A helical surface that mixes acidic side chains with small nonpolar ones poses an awkward problem: a binder has to cover the alanines and valine without stripping water from the neighbouring carboxylates and leaving them unpartnered. Here that surface belongs to 7,8-dihydroneopterin aldolase from Lactococcus, and the binder is a nanobody. All structures and outcomes are computed, with nothing measured at the bench.

The target sequence: MYKIKLNNIKFRAHIGVLPEEKVLGQNLEIDLIVETNFDFSGKDELDETLSYVDFYEATKAVVESSKADLIEHVAFEIIQAVKATSERISTVEVHLRKLAVPIEGIFDSAEIEMRG

The starting nanobody: QVQLVESGGGLVQAGGSLRLSCAASGRTSSIKTMGWYRQAPGKQRELVAAIGIIDMTGYGDFVKGRFTISRGNAKNTVYLQMNSLSVEDTAVYYCAASRRFLSVDSVYDEGNYDYWGQGTQVTVSS

Predicted starting complex, target first:
Amino acid sequence: MYKIKLNNIKFRAHIGVLPEEKVLGQNLEIDLIVETNFDFSGKDELDETLSYVDFYEATKAVVESSKADLIEHVAFEIIQAVKATSERISTVEVHLRKLAVPIEGIFDSAEIEMRG
Amino acid sequence: QVQLVESGGGLVQAGGSLRLSCAASGRTSSIKTMGWYRQAPGKQRELVAAIGIIDMTGYGDFVKGRFTISRGNAKNTVYLQMNSLSVEDTAVYYCAASRRFLSVDSVYDEGNYDYWGQGTQVTVSS
Repeated sequence: MYKIKLNNIKFRAHIGVLPEEKVLGQNLEIDLIVETNFDFSGKDELDETLSYVDFYEATKAVVESSKADLIEHVAFEIIQAVKATSERISTVEVHLRKLAVPIEGIFDSAEIEMRG
Repeated sequence: QVQLVESGGGLVQAGGSLRLSCAASGRTSSIKTMGWYRQAPGKQRELVAAIGIIDMTGYGDFVKGRFTISRGNAKNTVYLQMNSLSVEDTAVYYCAASRRFLSVDSVYDEGNYDYWGQGTQVTVSS
């Protein structure tokens, strides 16, 4: 088993409960961690591993199409979509950061972490 | 090495319904997105519907809820249920497939589709 990571993927999404979030959108940052259900064979061949391009494109399709109220729902859909790219995936972990948080405070982002 | 074969086209009166089918054969494991385009005489080819990852769907604006795309059990077949047809729906309907997971924006670019069927004629009479 080994892990394939896409770090700090950036998207514009139209999610959230506030009207301005759905109309104007907001920037999200995503870490994606995919664990295989197999060991690397040691062979330098494309069919011996999984495509991180597929992981990126599946994540992009979910995020750009979503009108969800909750970032937890978006994270759940990303996990489902990335797992659907291959039967050889054991676990998908998503870290999803919302940069525009409507909270009076000084911090960089709110982040949820979901594993499935 | 993917072939797409459309069926279900034909003549129908306005207000009627048709169901189009597209069967893919060959190296179908490479197909990530499938959809339907149409082209009326003298017009550019335009997206009707697409279905992708986790059965997410996209539709052309002209559809206005009248058409529904769905996937068969083996995912090598897609259907287009067309209801409330009007004369403006008369066109050749093409099945298309992409090797990429297309997003809601990218399904509208016909350059993203790698495989195309020969098309099936749909004619709506008044």

Numbering runs sequentially along each chain, without an antibody scheme. In the starting model, the nanobody's CDR1 offers Lys32 for a salt bridge with target Asp54. From CDR2, Ile53, Ile54 and Met56 cover the target's Ala61, Val62, Gln80, Ala81 and Ala84, while CDR3 runs along the target's acidic stretch of Asp54, Glu57 and Glu64. Each step changes the template, meaning the best nanobody so far, and is judged against it.

The first step is I53L, and predicted affinity decreases. Ile53 rests against target Ala81 and Ala84, whereas the leucine variant cannot be placed reliably. The two side chains have the same volume, so the position of the branch probably matters against these alanines. The starting design remains the template.

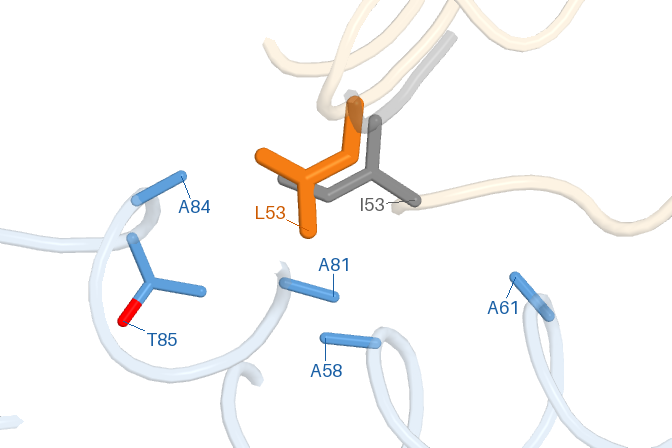
I53L near target Ala81 and Ala84, with the old side chain gray, the new one orange and target residues blue. Each close-up shows one of several predicted models, with close polar atoms joined by dashes; the text counts only contacts that most of the models share.

S103T, in CDR3, comes out behind in the prediction and is dropped. Ser103 lies against target Ala61 and hydrogen-bonds to target Glu64. Threonine keeps the hydroxyl but yields no dependable pose, suggesting that there is little room for its extra methyl so close to the helix.

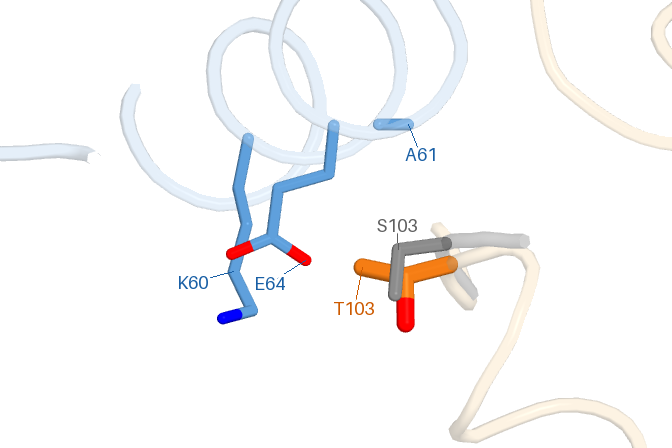
S103T beside target Lys60, Ala61 and Glu64.

With V104I, predicted affinity is essentially unchanged. Val104 touches target Glu64 and Ser65; isoleucine settles on Ser65 and makes a backbone hydrogen bond to it. The exchange appears to be an even one, and the template keeps valine.

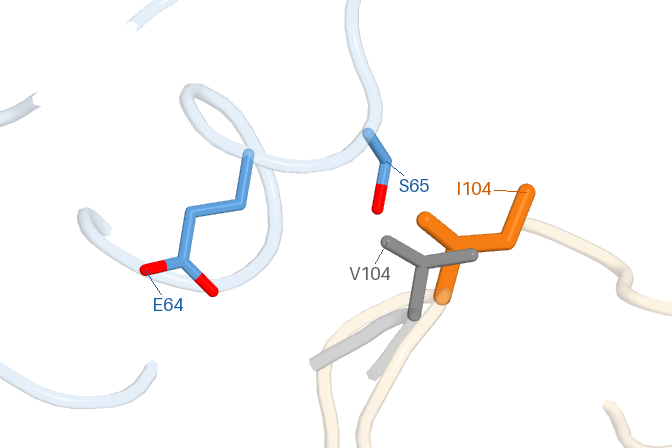
V104I beside target Glu64 and Ser65.

Together, F101I and S103G come out level with the template, which stays. Phe101 lies across target Asp54, Glu57 and Thr85, with a backbone hydrogen bond to Glu57. Isoleucine loses that bond and trades Thr85 for target Ala58, while Gly103 only grazes target Ala61 and has no hydroxyl to offer. Elsewhere, binder Ile53 gains target Thr85 and binder Arg100 leaves Glu57. Gains and losses may cancel, but the two changes cannot be judged separately.

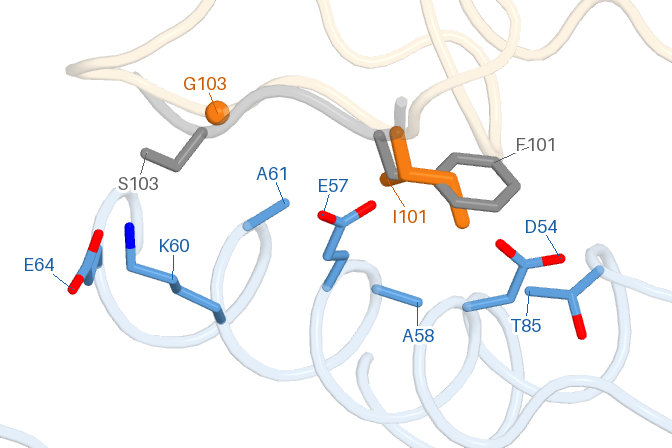
F101I and S103G with target Asp54, Glu57, Ala58, Ala61, Glu64 and Thr85.

F101Y is predicted to boost binding and enters the template. Tyrosine makes the same contacts as phenylalanine with target Asp54, Glu57 and Thr85, including the backbone hydrogen bond, so these do not explain the gain. A ring with a polar tip may simply suit such polar surroundings better.

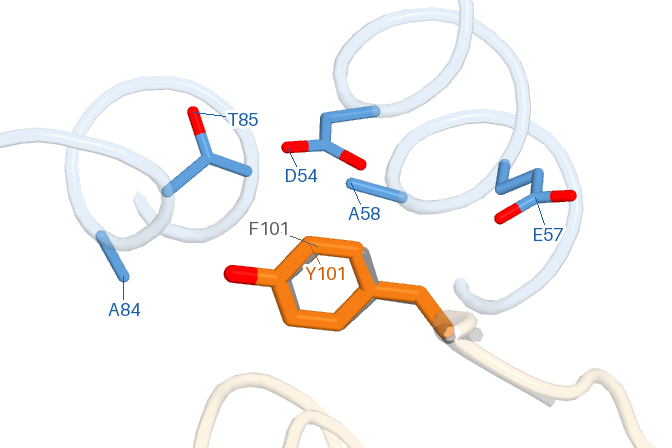
F101Y among target Asp54, Glu57, Ala58 and Thr85.

V104L makes no appreciable difference to the prediction and is not kept. In this template Val104 leans on target Glu64. Leucine moves to target Ser65 and forms a backbone hydrogen bond there, much as isoleucine does.

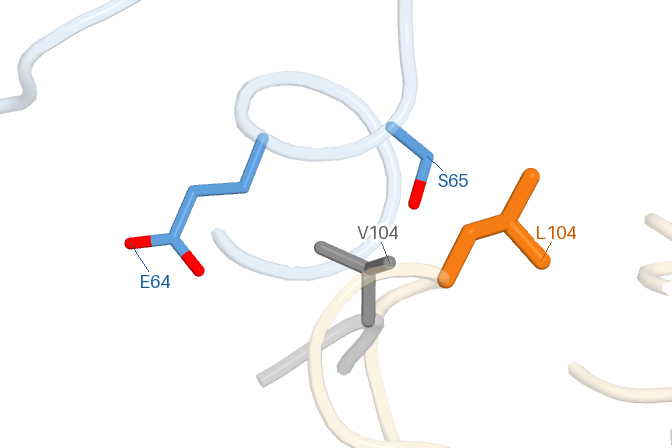
V104L beside target Glu64 and Ser65.

S103T, now alongside Tyr101, is strongly disfavored by the calculation. The serine fits against target Lys60 and Ala61 while hydrogen-bonding to target Glu64, and with threonine the complex again becomes uncertain. Seeing this in two backgrounds strengthens the case for a tight space. Serine stays.

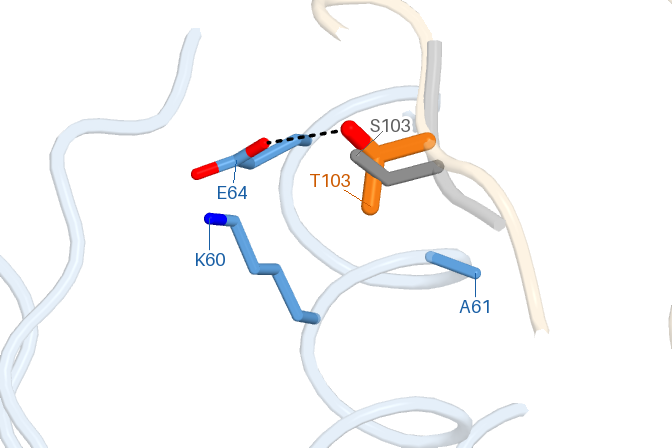
S103T with target Lys60, Ala61 and Glu64.

On making Y101L, predicted affinity decreases sharply. The tyrosine ring spans target Asp54, Glu57 and Thr85, and leucine gives no trustworthy arrangement in its place. Losing that broad face is a plausible cause, although the earlier tolerance of isoleucine, paired with Gly103, shows that a ring is not required in every context. The template retains tyrosine.

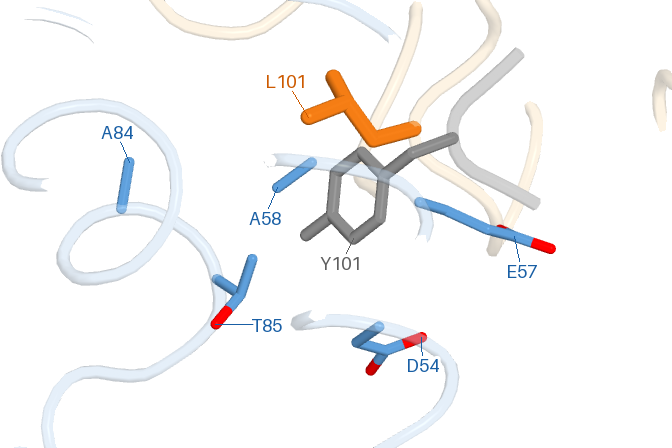
Y101L among target Asp54, Glu57, Ala58 and Thr85.

Back in CDR2, I53W comes out far behind in the prediction and is discarded. Where isoleucine sits on target Ala81 and Ala84, tryptophan leaves the pose unresolved. Alanines let a partner approach the helix closely, and a bulky indole probably cannot fit at that distance.

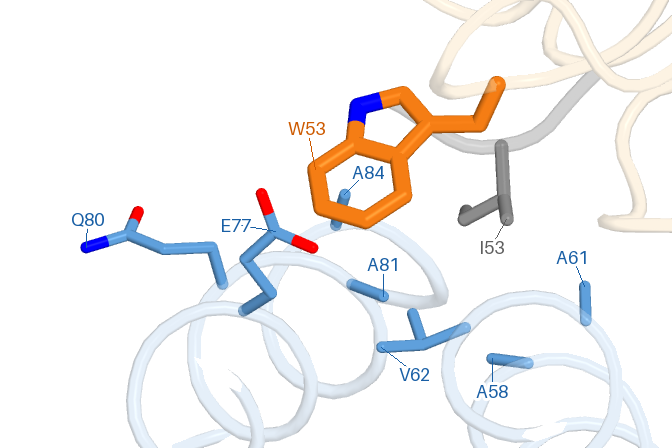
I53W with target Ala61, Val62, Gln80, Ala81 and Ala84.

The pair I54Y and Y101G is predicted to diminish binding greatly. Binder Ile54 normally meets target Gln80 and Ala81, and Tyr101 covers target Asp54, Glu57 and Thr85. With bulk added at one site and the side chain removed at the other, no convincing complex emerges. Either change could be responsible, and neither is kept.

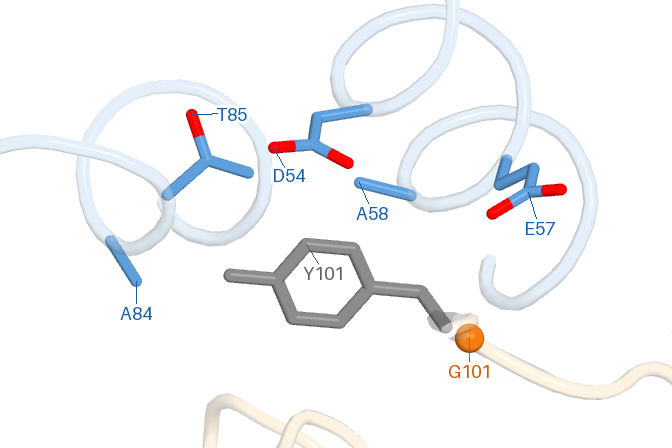
Y101G, with the variant laid onto the earlier design's pose, near target Asp54, Glu57 and Thr85.

Combining I54T with V104N is heavily disfavored by the calculation. Ile54, on target Gln80 and Ala81, and Val104, on target Glu64, both give way to polar residues, and the nanobody no longer has a well-defined position. Polar groups cost more to bury, which may contribute, but the effect cannot be assigned to one site. The template stands.

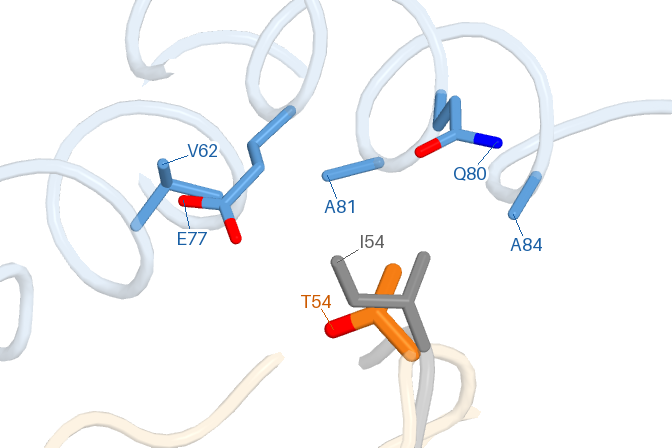
I54T near target Glu77, Gln80 and Ala81.

With R100H, in CDR3, predicted affinity increases, and this variant becomes the template. Arg100 lies against target Glu57 and forms a salt bridge with it; histidine keeps the contact and makes a hydrogen bond instead. An exposed salt bridge is often worth little, and the shorter, less flexible histidine may partner the carboxylate at a lower cost in ordering.

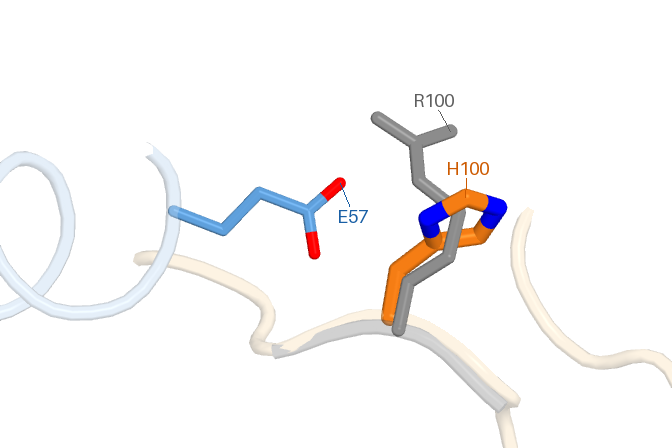
R100H beside target Glu57.

The reversion Y101F comes out behind in the prediction, so tyrosine remains. Both rings touch target Asp54, Glu57 and Thr85, and both residues keep the backbone hydrogen bond to Glu57. The contacts again offer no explanation, but the preference for the hydroxyl now holds with either arginine or histidine next door.

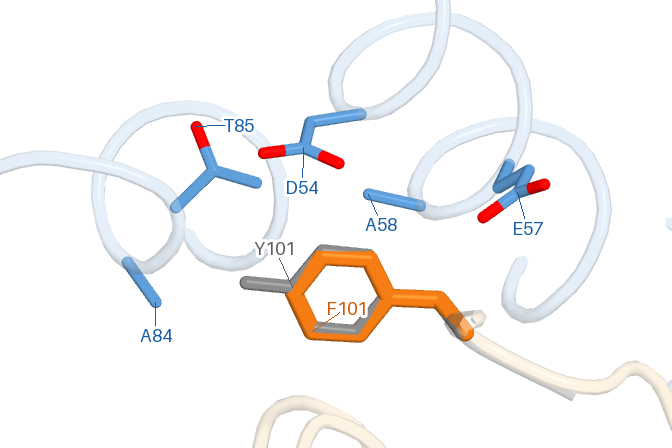
Y101F among target Asp54, Glu57, Ala58 and Thr85.

V104L with D105A leaves predicted affinity about where it is. Leucine exchanges valine's contact with target Glu64 for a backbone hydrogen bond to target Ser65, which both residues touch. Binder Asp105 sits near the like charge of Glu64, while alanine makes no lasting contact. One might expect removing that repulsion to help, but the pair shows no net benefit and is not carried forward.

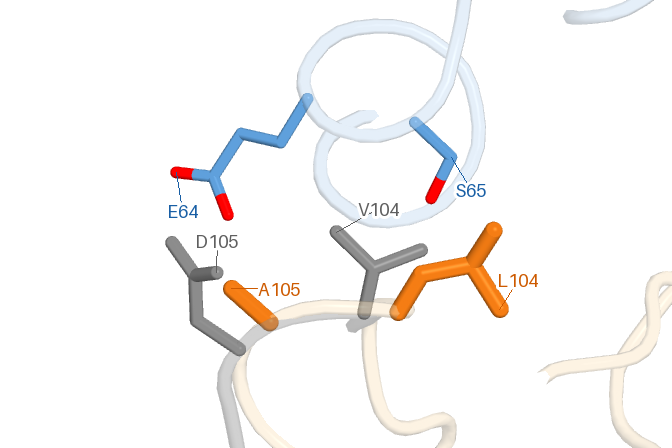
V104L and D105A beside target Glu64 and Ser65.

Y101W is disfavored by the calculation. Tryptophan holds on to target Glu57, backbone hydrogen bond included, but loses tyrosine's contacts with target Asp54 and Thr85. Binder Val104 gains a backbone hydrogen bond to target Ser65, apparently too little to compensate. The larger ring seems a poorer match in shape, and the template is unchanged.

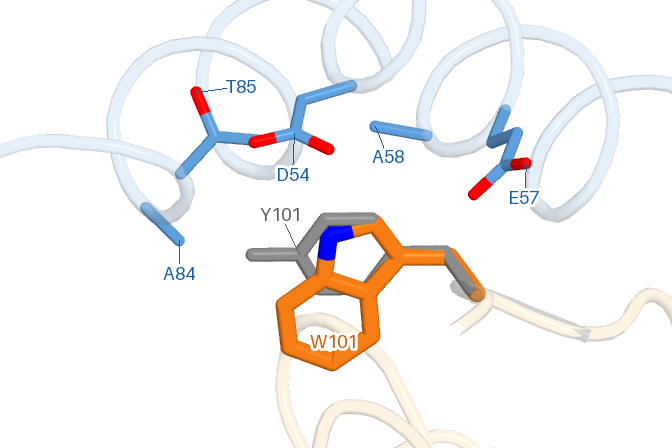
Y101W among target Asp54, Glu57, Ala58 and Thr85.

The pair M56L and V107T comes out ahead in the prediction, and both enter the template. In CDR2, Leu56 covers target Ala61 and Val62 just as methionine does, while CDR3 position 107 has no persistent target contact before or after. Binder Ile54 now also reaches target Glu77, and binder Val104 gains the backbone hydrogen bond to target Ser65. The less flexible leucine may seat the loop better, or threonine may act indirectly through CDR3; this step does not separate them.

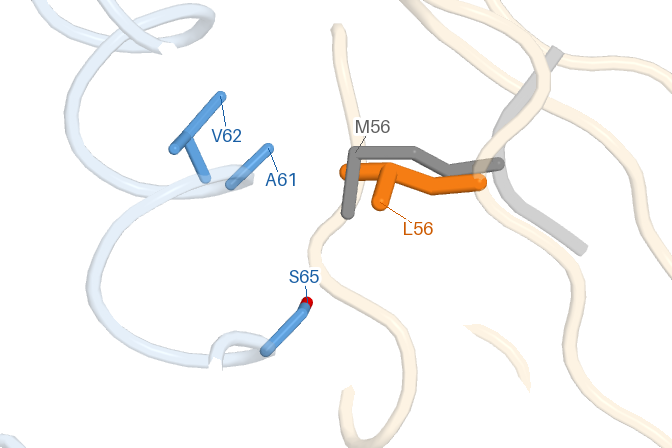
M56L near target Ala61, Val62 and Ser65.

With I53F and I54K together, predicted affinity decreases steeply, and both are set aside. The two isoleucines cover target Glu77, Gln80, Ala81 and Ala84, and their replacements give no reliable pose. Lysine might in principle pair with Glu77, but it also brings charge onto an alanine surface, and phenylalanine may crowd the helix. Either could account for the loss.

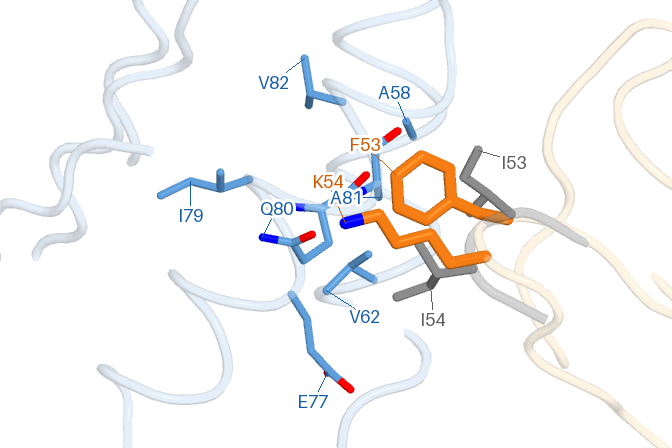
I53F and I54K, with the variant laid onto the earlier design's pose, near target Val62, Glu77, Gln80 and Ala81.

The best design overall carries M56L, R100H, F101Y and V107T. It comes out far ahead of the start in the prediction, though confidence in its modelled interface is only moderate.

Its sequence: QVQLVESGGGLVQAGGSLRLSCAASGRTSSIKTMGWYRQAPGKQRELVAAIGIIDLTGYGDFVKGRFTISRGNAKNTVYLQMNSLSVEDTAVYYCAASRHYLSVDSTYDEGNYDYWGQGTQVTVSS

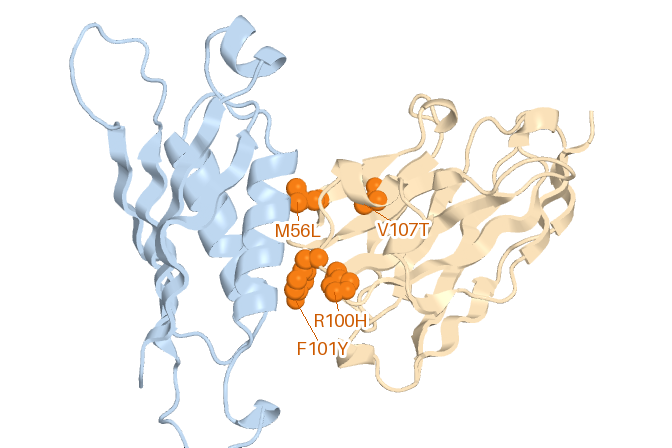
The whole final complex, with the target pale blue, the binder pale orange and side chains that differ from the start as orange spheres.

What the predictions favor against this target is compact aliphatic packing on its nonpolar patch, with polar partners along its acidic edge. In CDR2, that means Ile53 on target Ala81 and Ala84, Ile54 on target Glu77, Gln80 and Ala81, and Leu56 on target Ala61 and Val62, the leucine being supported only in company with binder Thr107. Along the acidic edge, the binder's Lys32, never varied, pairs with target Asp54, and histidine is preferred to arginine at binder position 100, facing target Glu57. At position 101, tyrosine spans target Asp54, Glu57, Ala58 and Thr85, and is favored over phenylalanine, tryptophan and especially leucine.

Binder position 103 appears to need a small residue against target Ala61; size may matter more than the serine's hydrogen bond to target Glu64, which the final model lacks. Position 104, beside target Ser65, accepts valine, isoleucine or leucine about equally. The predictions argue against threonine at 103 and against leucine or tryptophan at 53. They also advise caution in replacing binder Ile54 with an aromatic, polar or charged residue, although that evidence comes entirely from paired changes.